# Reading a Mixed Surface: Greasy Helix, Acidic Rim

## The site and its chemical problem

How does a small protein hold a surface that is oily in the middle and negatively charged around the edge? Oily side chains cover the middle but do nothing for the acids; positive side chains answer the acids but pay a price if they are buried without a partner. A binder here has to do both jobs with neighboring residues.

The target is a nucleotidyltransferase domain-containing protein from Clostridia, and the binder is a minibinder of 73 residues. Everything below, structures and outcomes alike, is a model's computed opinion of the interface; nothing has been measured at the bench.

Target sequence: MRKRYSLIKKKRSVILNKIKDLLAAKKEISFVYVHGSFIDGETFSDIDIAVYLSPMPAGTDSIYYEFALESAIEEQTGYPVDVRIINKAPLSFKFSVLRSGKCILEKDEDLRVAFQERTTSMYYDFAPFREQYLKEVLKL

Starting binder sequence: MKEVIKEMLEVILNSDEPYVEVKSDDYESLTVEKKPTRSIAIAKLKTEDGKRVKVTVFYRVKREEAYVFVKEL

Predicted structure:
């Protein structure tokens, strides 16, 4: 059974500040977005968090890192949390986070802006091909 | 080994309980912890050549992805 939560905007802002303060202490985190229904929905089932790391953890350490962050943030907020390292996430996910997410922590503005410009440029470079493919497959 | 991993995934996907301990002759221990966004299963077993191994399965609910790690004990 998936529980849904309803919180007013002011209380969500308190939670965002707790997350910001916790993640700010971690030197490897360069910037953070919160996204999903916690940001843009009337209700939410979890808090979706995207983190950009510098440097990236090697190999399997990334899944352990994500789980450790989730546990720490859940302890501080009392809500279910999903953390994703965004450095090498799928392009459509990166664009979705940038388009509809909220940046809550930014230690290196130039790095975040470069990430945004690169992701947006790549996304639009593929958009004509994706629309053409869908029209041909769906005969639209 | 593949059979134990399959069972670990079946418990992750099908159990409603936040913590499960499974008893079987096929392994020394199998535990599963379930949370709304993720699950972790840990099995300890002996392989056919007598080595003891720890199998860890991480499961991401929203991504529907499993990550399997095996370490000799």
């Amino acid at each position: 059974m998936r529980k849904r939560y309803s919180l007013i905007k002011k209380k969500r802002s308190v939670i965002l500040n707790k997350i910001k303060d916790l993640l700010a202490a971690k030197k490897e985190i360069s910037f953070v977005y919160v996204h999903g229904s916690f940001i843009d929905g009337e209700t939410f089932s979890d808090i979706d968090i995207a983190v950009y790391l510098s440097p990236m953890p090697a190999g399997t350490d990334s899944i352990y890192y994500e789980f450790a962050l989730e546990s720490a943030i859940e302890e501080q907020t009392g809500y279910p949390v999903d953390v994703r390292i965004i450095n090498k996430a799928p392009l459509s996910f990166k664009f979705s986070v940038l388009r509809s997410g909220k940046c809550i922590l930014e230690k290196d503005e130039d790095l975040r802006v470069a990430f945004q410009e690169r992701t947006t440029s790549m996304y639009y470079d593929f958009a004509p091909f994706r629309e053409q493919y869908l029209k041909e497959v769906l005969k639209l | 080994m593949k059979e134990v991993i399959k069972e670990m995934l079946e418990v992750i996907l099908n159990s409603d309980e936040p913590y499960v301990e499974v008893k079987s002759d096929d392994y020394e221990s199998l535990t599963v912890e379930k949370k709304p966004t993720r699950s972790i299963a840990i099995a300890k077993l002996k392989t056919e050549d007598g080595k003891r191994v720890k199998v860890t399965v991480f499961y991401r609910v929203k991504r529907e992805e499993a990550y399997v790690f095996v370490k000799e004990l």

On the target, helix residues Ile63, Tyr64 and Phe67 form the oily patch. Glu66, Glu70 and Glu74 lie on the helices too, and Asp46, Asp48 and Asp82 add more negative charge nearby. Pro80, Val81, Val83 and Arg84 complete the site. The binder meets it with strand residues Arg38, Phe58, Arg60, Tyr67 and Phe69, and loop residues Pro36, Thr37, Lys62 and Arg63.

Each design below makes one swap in the parent, the best design so far. Try to guess each outcome before reading on.

## Strand ends and the charged loop

The binder's Phe69, on its last strand, touches the target's Thr60 and Ile63. The first design swaps phenylalanine 69 to isoleucine. Is this variant predicted to be an improvement on the parent?

Result: Yes, a plain improvement is predicted, and Ile69 is carried forward in the new parent. Ile69 touches Thr60 and Tyr64 of the target. The contacts are no more numerous, so they don't explain the gain; perhaps a smaller side chain simply fits more easily here than a large ring.

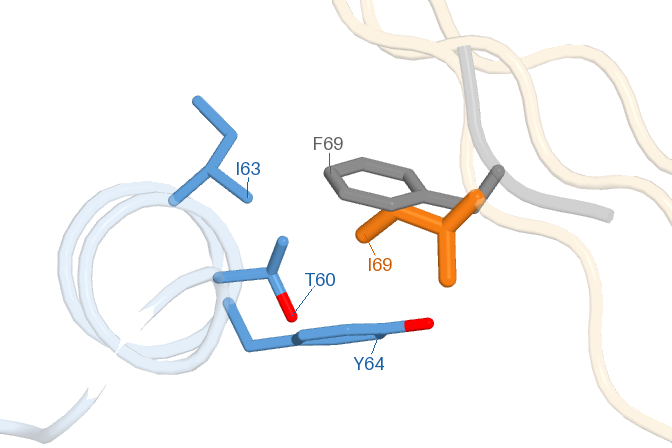
Close-up of phenylalanine 69 to isoleucine, with the old side chain gray, the new one orange, and target residues Thr60, Ile63 and Tyr64 blue. In every panel, a dashed line is a polar contact in that particular model; the description keeps to bonds found in a majority of the models.

The binder's Arg38, on strand 3, lies against the target's Phe67 and Glu70, forms salt bridges with Glu70 and Glu74, and hydrogen-bonds to Ser71. This design swaps arginine 38 to lysine, keeping the positive charge. Is it a gain-of-affinity substitution?

Result: No, predicted affinity falls by a large margin, and the parent stays. Lys38 keeps both salt bridges and the Phe67 contact, and gains a hydrogen bond to the backbone of Val81. It loses Ser71, though, and the binder's Pro36 and Thr37 lose contacts with the target nearby. A likely reason is that lysine's smaller charged group can't serve as many partners at once as arginine's.

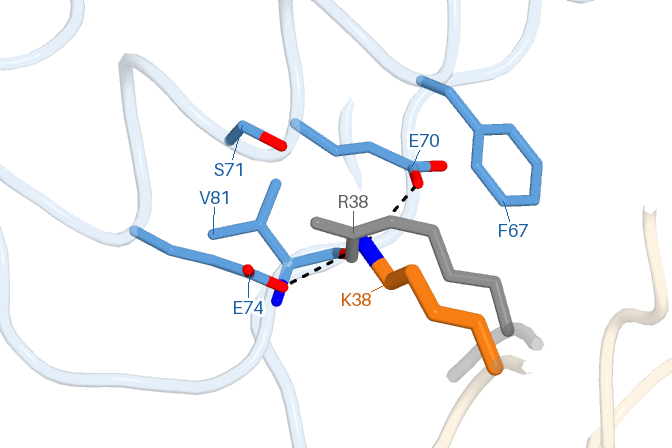
Close-up of arginine 38 to lysine, with target residues Phe67, Glu70, Ser71, Glu74 and Val81.

In the binder's loop, Arg63 makes salt bridges with the target's Glu66 and Asp82, hydrogen-bonds to the backbone of Val83, and lies against Arg84 despite their like charges. This design swaps arginine 63 to lysine. Does that do anything to binding at all?

Result: Yes, it is predicted to weaken it greatly, so Arg63 stays in the parent. The model can't place this variant on the target with confidence, which leaves no new contacts to interpret. Since lysine is also positive, the inference is that charge alone isn't enough here.

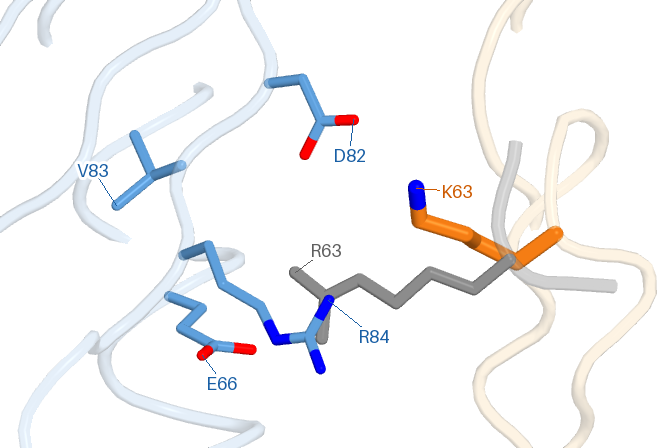
Close-up of arginine 63 to lysine, with target residues Glu66, Asp82, Val83 and Arg84.

The binder's Phe58, on strand 4, covers the oily patch, touching Ile63, Tyr64 and Phe67 of the target. This design swaps phenylalanine 58 to serine. Does it improve or worsen binding to the target?

Result: It worsens it, by prediction, and the parent is unchanged. Ser58 reaches only Ile63, and the binder settles in a shifted position. There the binder's Glu33 and Lys35 find Phe67, and Lys35 pairs with Glu70, but Arg38 loses Ser71 and Glu74. Serine is probably too small and too polar to cover this patch.

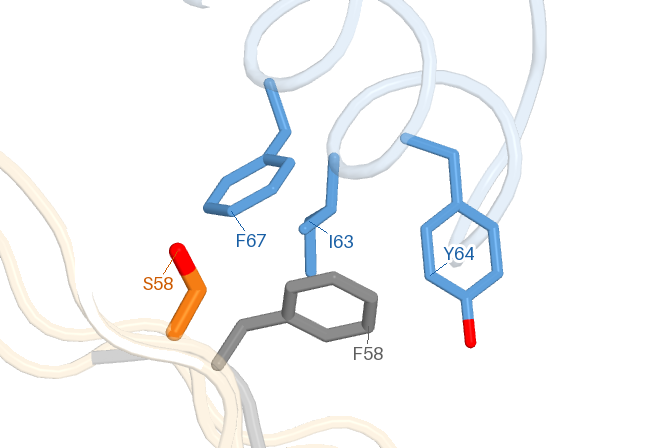
Close-up of phenylalanine 58 to serine, with target residues Ile63, Tyr64 and Phe67.

## The proline contact and the loops around it

The binder's Pro36, in a loop, rests on the target's Pro80. This design swaps proline 36 to histidine. Would this variant be expected to beat the parent?

Result: No, it is predicted to be a large step backward, and Pro36 stays. His36 still touches Pro80, and the binder's Lys62 gains contact with Asp46. Elsewhere, Thr37 loses Asp82 and Arg63 loses its salt bridge with Glu66. These changes look modest beside so large a drop, so the contacts explain it only in part; losing proline's rigidity may contribute.

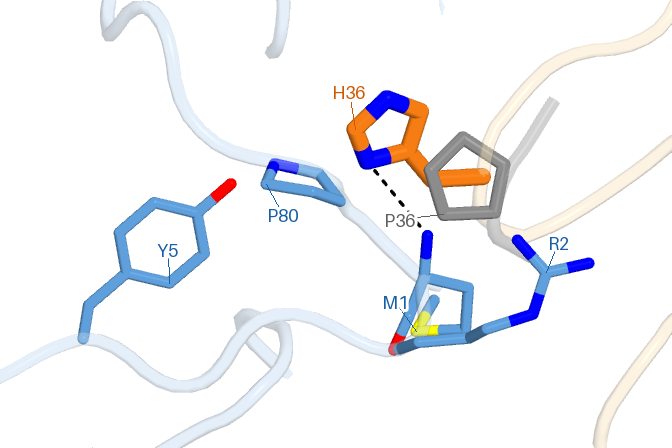
Close-up of proline 36 to histidine, with target residues Met1, Arg2, Tyr5 and Pro80.

Back at the binder's Arg63, with its acidic partners Glu66 and Asp82, its hydrogen bond to the backbone of Val83 and its contact with Arg84, this design swaps arginine 63 to tyrosine. Is it a gain-of-affinity substitution?

Result: No, it is predicted to reduce affinity severely, and the parent stands. Tyr63 keeps only the contact with Arg84. The binder's Thr37 gains a hydrogen bond to Glu74 but loses Asp46, Val81 and Asp82, while Ile69 picks up Asp61. Tyrosine has no positive charge to offer the acids, which probably accounts for much of the loss.

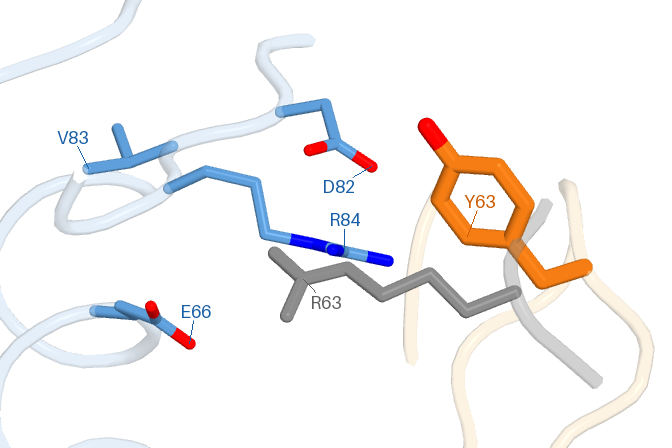
Close-up of arginine 63 to tyrosine, with target residues Glu66, Asp82, Val83 and Arg84.

The binder's Thr37 is a small loop residue touching Asp46, Pro80, Val81 and Asp82 of the target, with a hydrogen bond to the backbone of Val81. This design swaps threonine 37 to methionine. Does the swap do anything to binding?

Result: Yes, it is predicted to weaken it greatly, so Thr37 remains. Met37 touches Arg2, Asp46 and Pro80, but the hydrogen bond is gone, along with Val81 and Asp82. Pro36 also loses Pro80, and Arg63 loses its salt bridge with Glu66, although Ile40 gains Phe67. The likely reason is that methionine's side chain is longer and can't form threonine's hydrogen bond.

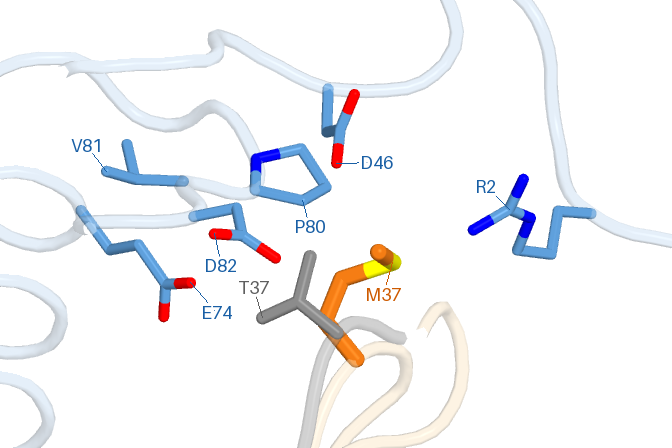
Close-up of threonine 37 to methionine, with target residues Arg2, Asp46, Glu74, Pro80, Val81 and Asp82.

The binder's Arg60, on strand 4, lies where oil meets acid. It touches Ile63, Glu66 and Phe67 of the target, forms salt bridges with Glu66 and Glu70, and hydrogen-bonds to the backbone of Val83. This design swaps arginine 60 to tryptophan. Does it improve or worsen binding?

Result: It worsens it, and the predicted loss is large; the parent keeps Arg60. Trp60 touches only Ile63. The binder's Glu33 and Lys35 gain contacts with the helix, while Arg38 loses Glu70 packing, Ser71 and Glu74. Tryptophan is large and oily but uncharged, so it probably leaves the acids unanswered.

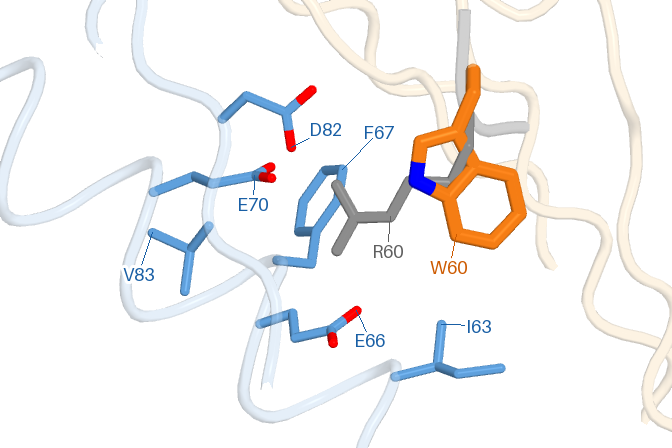
Close-up of arginine 60 to tryptophan, with target residues Ile63, Glu66, Phe67, Glu70, Asp82 and Val83.

## The charged loop and the proline contact again

The binder's Arg63 still holds its salt bridges with Glu66 and Asp82, the Val83 backbone and the surface of Arg84. This design swaps arginine 63 to phenylalanine. Is the variant predicted to be better than the parent?

Result: No, a large step backward is predicted, and the parent stays as it was. The model finds no placement it trusts, so there are no new contacts to read. The outcome fits the idea that an uncharged ring can't replace arginine among these acids.

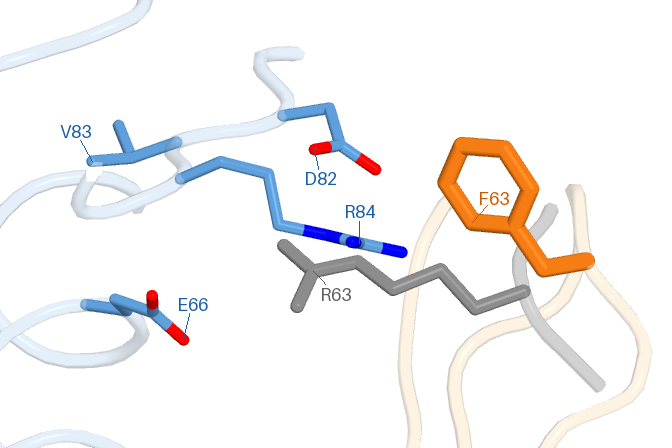
Close-up of arginine 63 to phenylalanine, with target residues Glu66, Asp82, Val83 and Arg84.

The binder's Pro36 has a single partner, the target's Pro80. This design swaps proline 36 to methionine, a longer and more flexible side chain. Does predicted affinity go up?

Result: No, it is predicted to drop by a large margin, and Pro36 is retained. Met36 touches more of the target, reaching Arg2 and Lys3 as well as Pro80, and Ile40 gains Phe67. Meanwhile Thr37 loses Pro80 and Asp82. Extra reach doesn't help here, perhaps because a flexible residue disturbs the loop that positions Thr37.

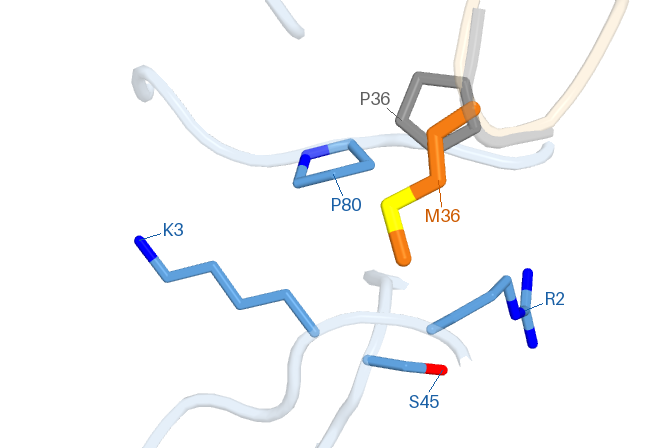
Close-up of proline 36 to methionine, with target residues Arg2, Lys3, Ser45 and Pro80.

## The oily patch and its border

The parent's Ile69 touches the target's Thr60 and Tyr64. This design swaps isoleucine 69 to asparagine, trading an oily side chain for a polar one. Does this do anything to binding at all?

Result: Not really; it is predicted to be about neutral, and the parent keeps Ile69. Asn69 gives up the isoleucine's contacts and hydrogen-bonds to Thr60. That bond may roughly repay the lost oily contact, which suggests that this border position tolerates either character.

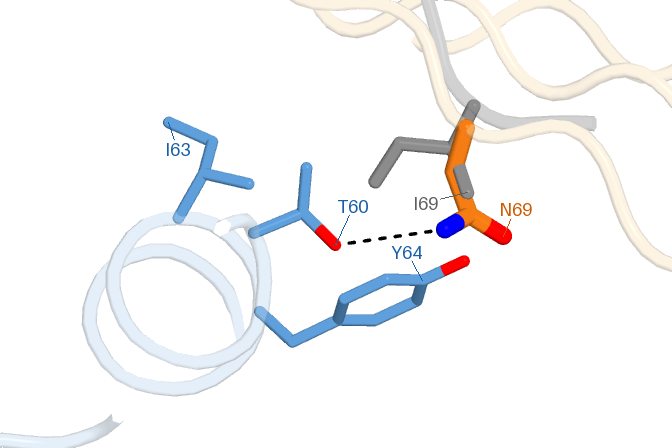
Close-up of isoleucine 69 to asparagine, with target residues Thr60, Ile63 and Tyr64.

The binder's Phe58 covers Ile63, Tyr64 and Phe67 of the target. This design swaps phenylalanine 58 to lysine, placing a charge over the oily patch. Does binding improve or worsen?

Result: It worsens, with a large predicted loss, and Phe58 stays. The model has no confident placement for this variant, so the contacts can't say how it fails. A charged side chain is probably a poor match for the oily residues here.

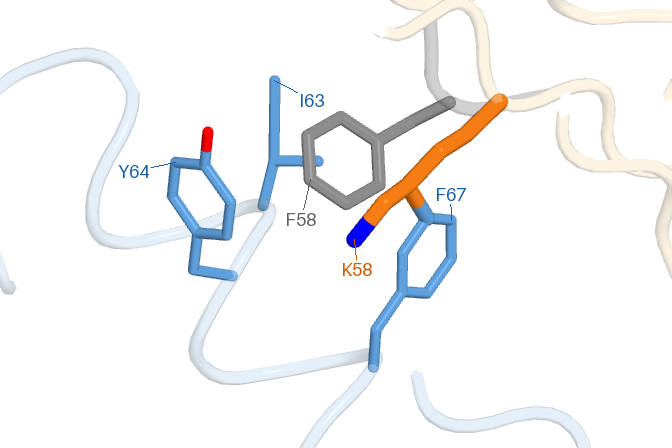
Close-up of phenylalanine 58 to lysine, with target residues Ile63, Tyr64 and Phe67.

At the same binder position, with the same three partners, this design swaps phenylalanine 58 to tyrosine. The ring stays and a hydroxyl is added. Is it predicted to be an improvement on the parent?

Result: No, a step backward is predicted, and the parent is unchanged. Tyr58 touches Ile63 and Phe67 but not Tyr64. Ile40 gains Phe67, while Thr37 loses Pro80. The added polar group is the likely problem, since it needs a partner and the model shows none on the target.

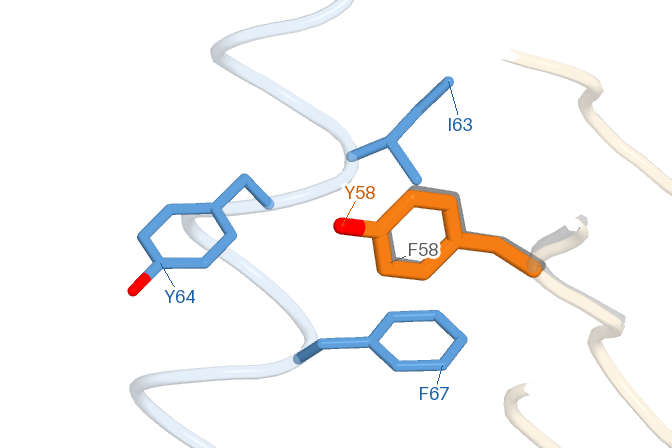
Close-up of phenylalanine 58 to tyrosine, with target residues Ile63, Tyr64 and Phe67.

## Between the acids and the strand

The binder's Arg60 touches Ile63, Glu66 and Phe67, pairs with Glu66 and Glu70, and hydrogen-bonds to the backbone of Val83. This design swaps arginine 60 to lysine. Is it a gain-of-affinity substitution?

Result: Yes, predicted affinity plainly improves, and Lys60 joins Ile69 in the new parent. Lys60 keeps Ile63, Phe67, both salt bridges and the Val83 hydrogen bond, and adds a salt bridge with Asp82, while the binder's Arg63 gives up its own bridge to that acid. Lysine's slimmer side chain may fit better while still supplying the charge.

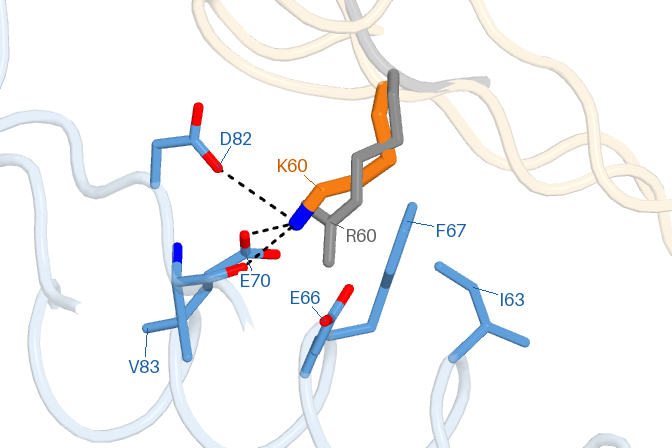
Close-up of arginine 60 to lysine, with target residues Ile63, Glu66, Phe67, Glu70, Asp82 and Val83.

The new parent's Lys60 touches Ile63 and Phe67, pairs with Glu66, Glu70 and Asp82, and hydrogen-bonds to the backbone of Val83. This design swaps lysine 60 to leucine. What, if anything, does it do to binding?

Result: It is predicted to weaken it greatly, so Lys60 stays. No trustworthy placement emerges, and so no new contacts. Leucine can touch oily neighbors but has no charge for the three acids, which is the probable cause.

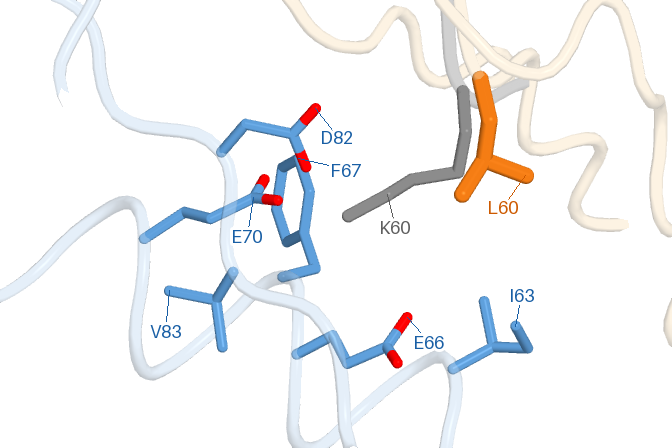
Close-up of lysine 60 to leucine, with target residues Ile63, Glu66, Phe67, Glu70, Asp82 and Val83.

The binder's Thr37 touches Asp46, Pro80, Val81 and Asp82 and hydrogen-bonds to the backbone of Val81. This design swaps threonine 37 to tyrosine, which is far larger but keeps a hydroxyl. Does it improve or worsen binding?

Result: It worsens it, by a large predicted margin, and the parent stands. Tyr37 touches Arg2, Ser45, Asp46 and Pro80 and hydrogen-bonds to Ser45, but it loses Val81 and Asp82. Pro36 loses Pro80 as well, while Ile40 gains Phe67. The ring is probably too big for threonine's place.

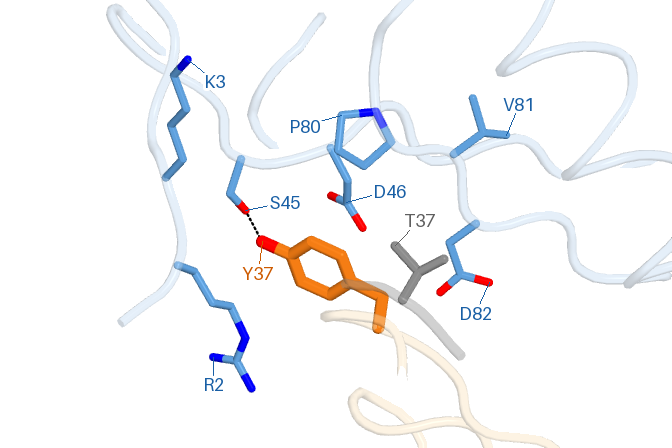
Close-up of threonine 37 to tyrosine, with target residues Arg2, Ser45, Asp46, Pro80, Val81 and Asp82.

The best design overall is therefore the parent carrying two swaps, phenylalanine 69 to isoleucine and arginine 60 to lysine. It is predicted to be far better than the starting binder, and the model is confident of its interface.

Final binder sequence: MKEVIKEMLEVILNSDEPYVEVKSDDYESLTVEKKPTRSIAIAKLKTEDGKRVKVTVFYKVKREEAYVIVKEL

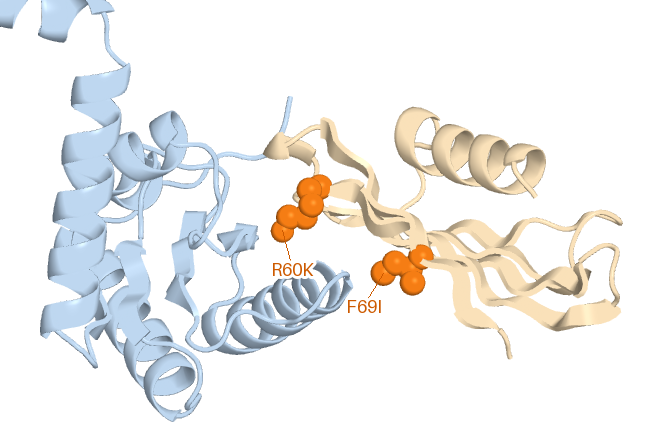
The whole final complex, with the target pale blue, the binder pale orange, and the side chains that differ from the start shown as orange spheres.

## What this target wants from a binder

The predictions favor an oily center ringed by well-placed positive charge. Over Ile63, Tyr64 and Phe67, binder position 58 needs phenylalanine: serine, tyrosine and lysine are all predicted to be worse, lysine by the most.

Against the acids, the kind of positive residue matters. Position 60 favors lysine over arginine, and uncharged tryptophan and leucine both do badly. Position 63 favors arginine, with lysine, tyrosine and phenylalanine all far behind. Position 38 also favors arginine over lysine, the only alternative tried there. Having the right charge is not sufficient by itself.

The loop that meets Pro80 and Val81 favors staying compact. Proline at 36 outdoes histidine and methionine, and threonine at 37 outdoes methionine and tyrosine, even where the replacements touch new target residues. Position 69 is more forgiving: isoleucine is predicted to beat phenylalanine, and asparagine does about as well as isoleucine.

Lys62, which pairs with Asp46 and Asp48, and Tyr67, which touches Ile63, were never varied, so their importance is untested. What to avoid, on these predictions, is polar or charged groups over the oily patch, uncharged residues facing the acids, and bulkier side chains in the 36–37 loop.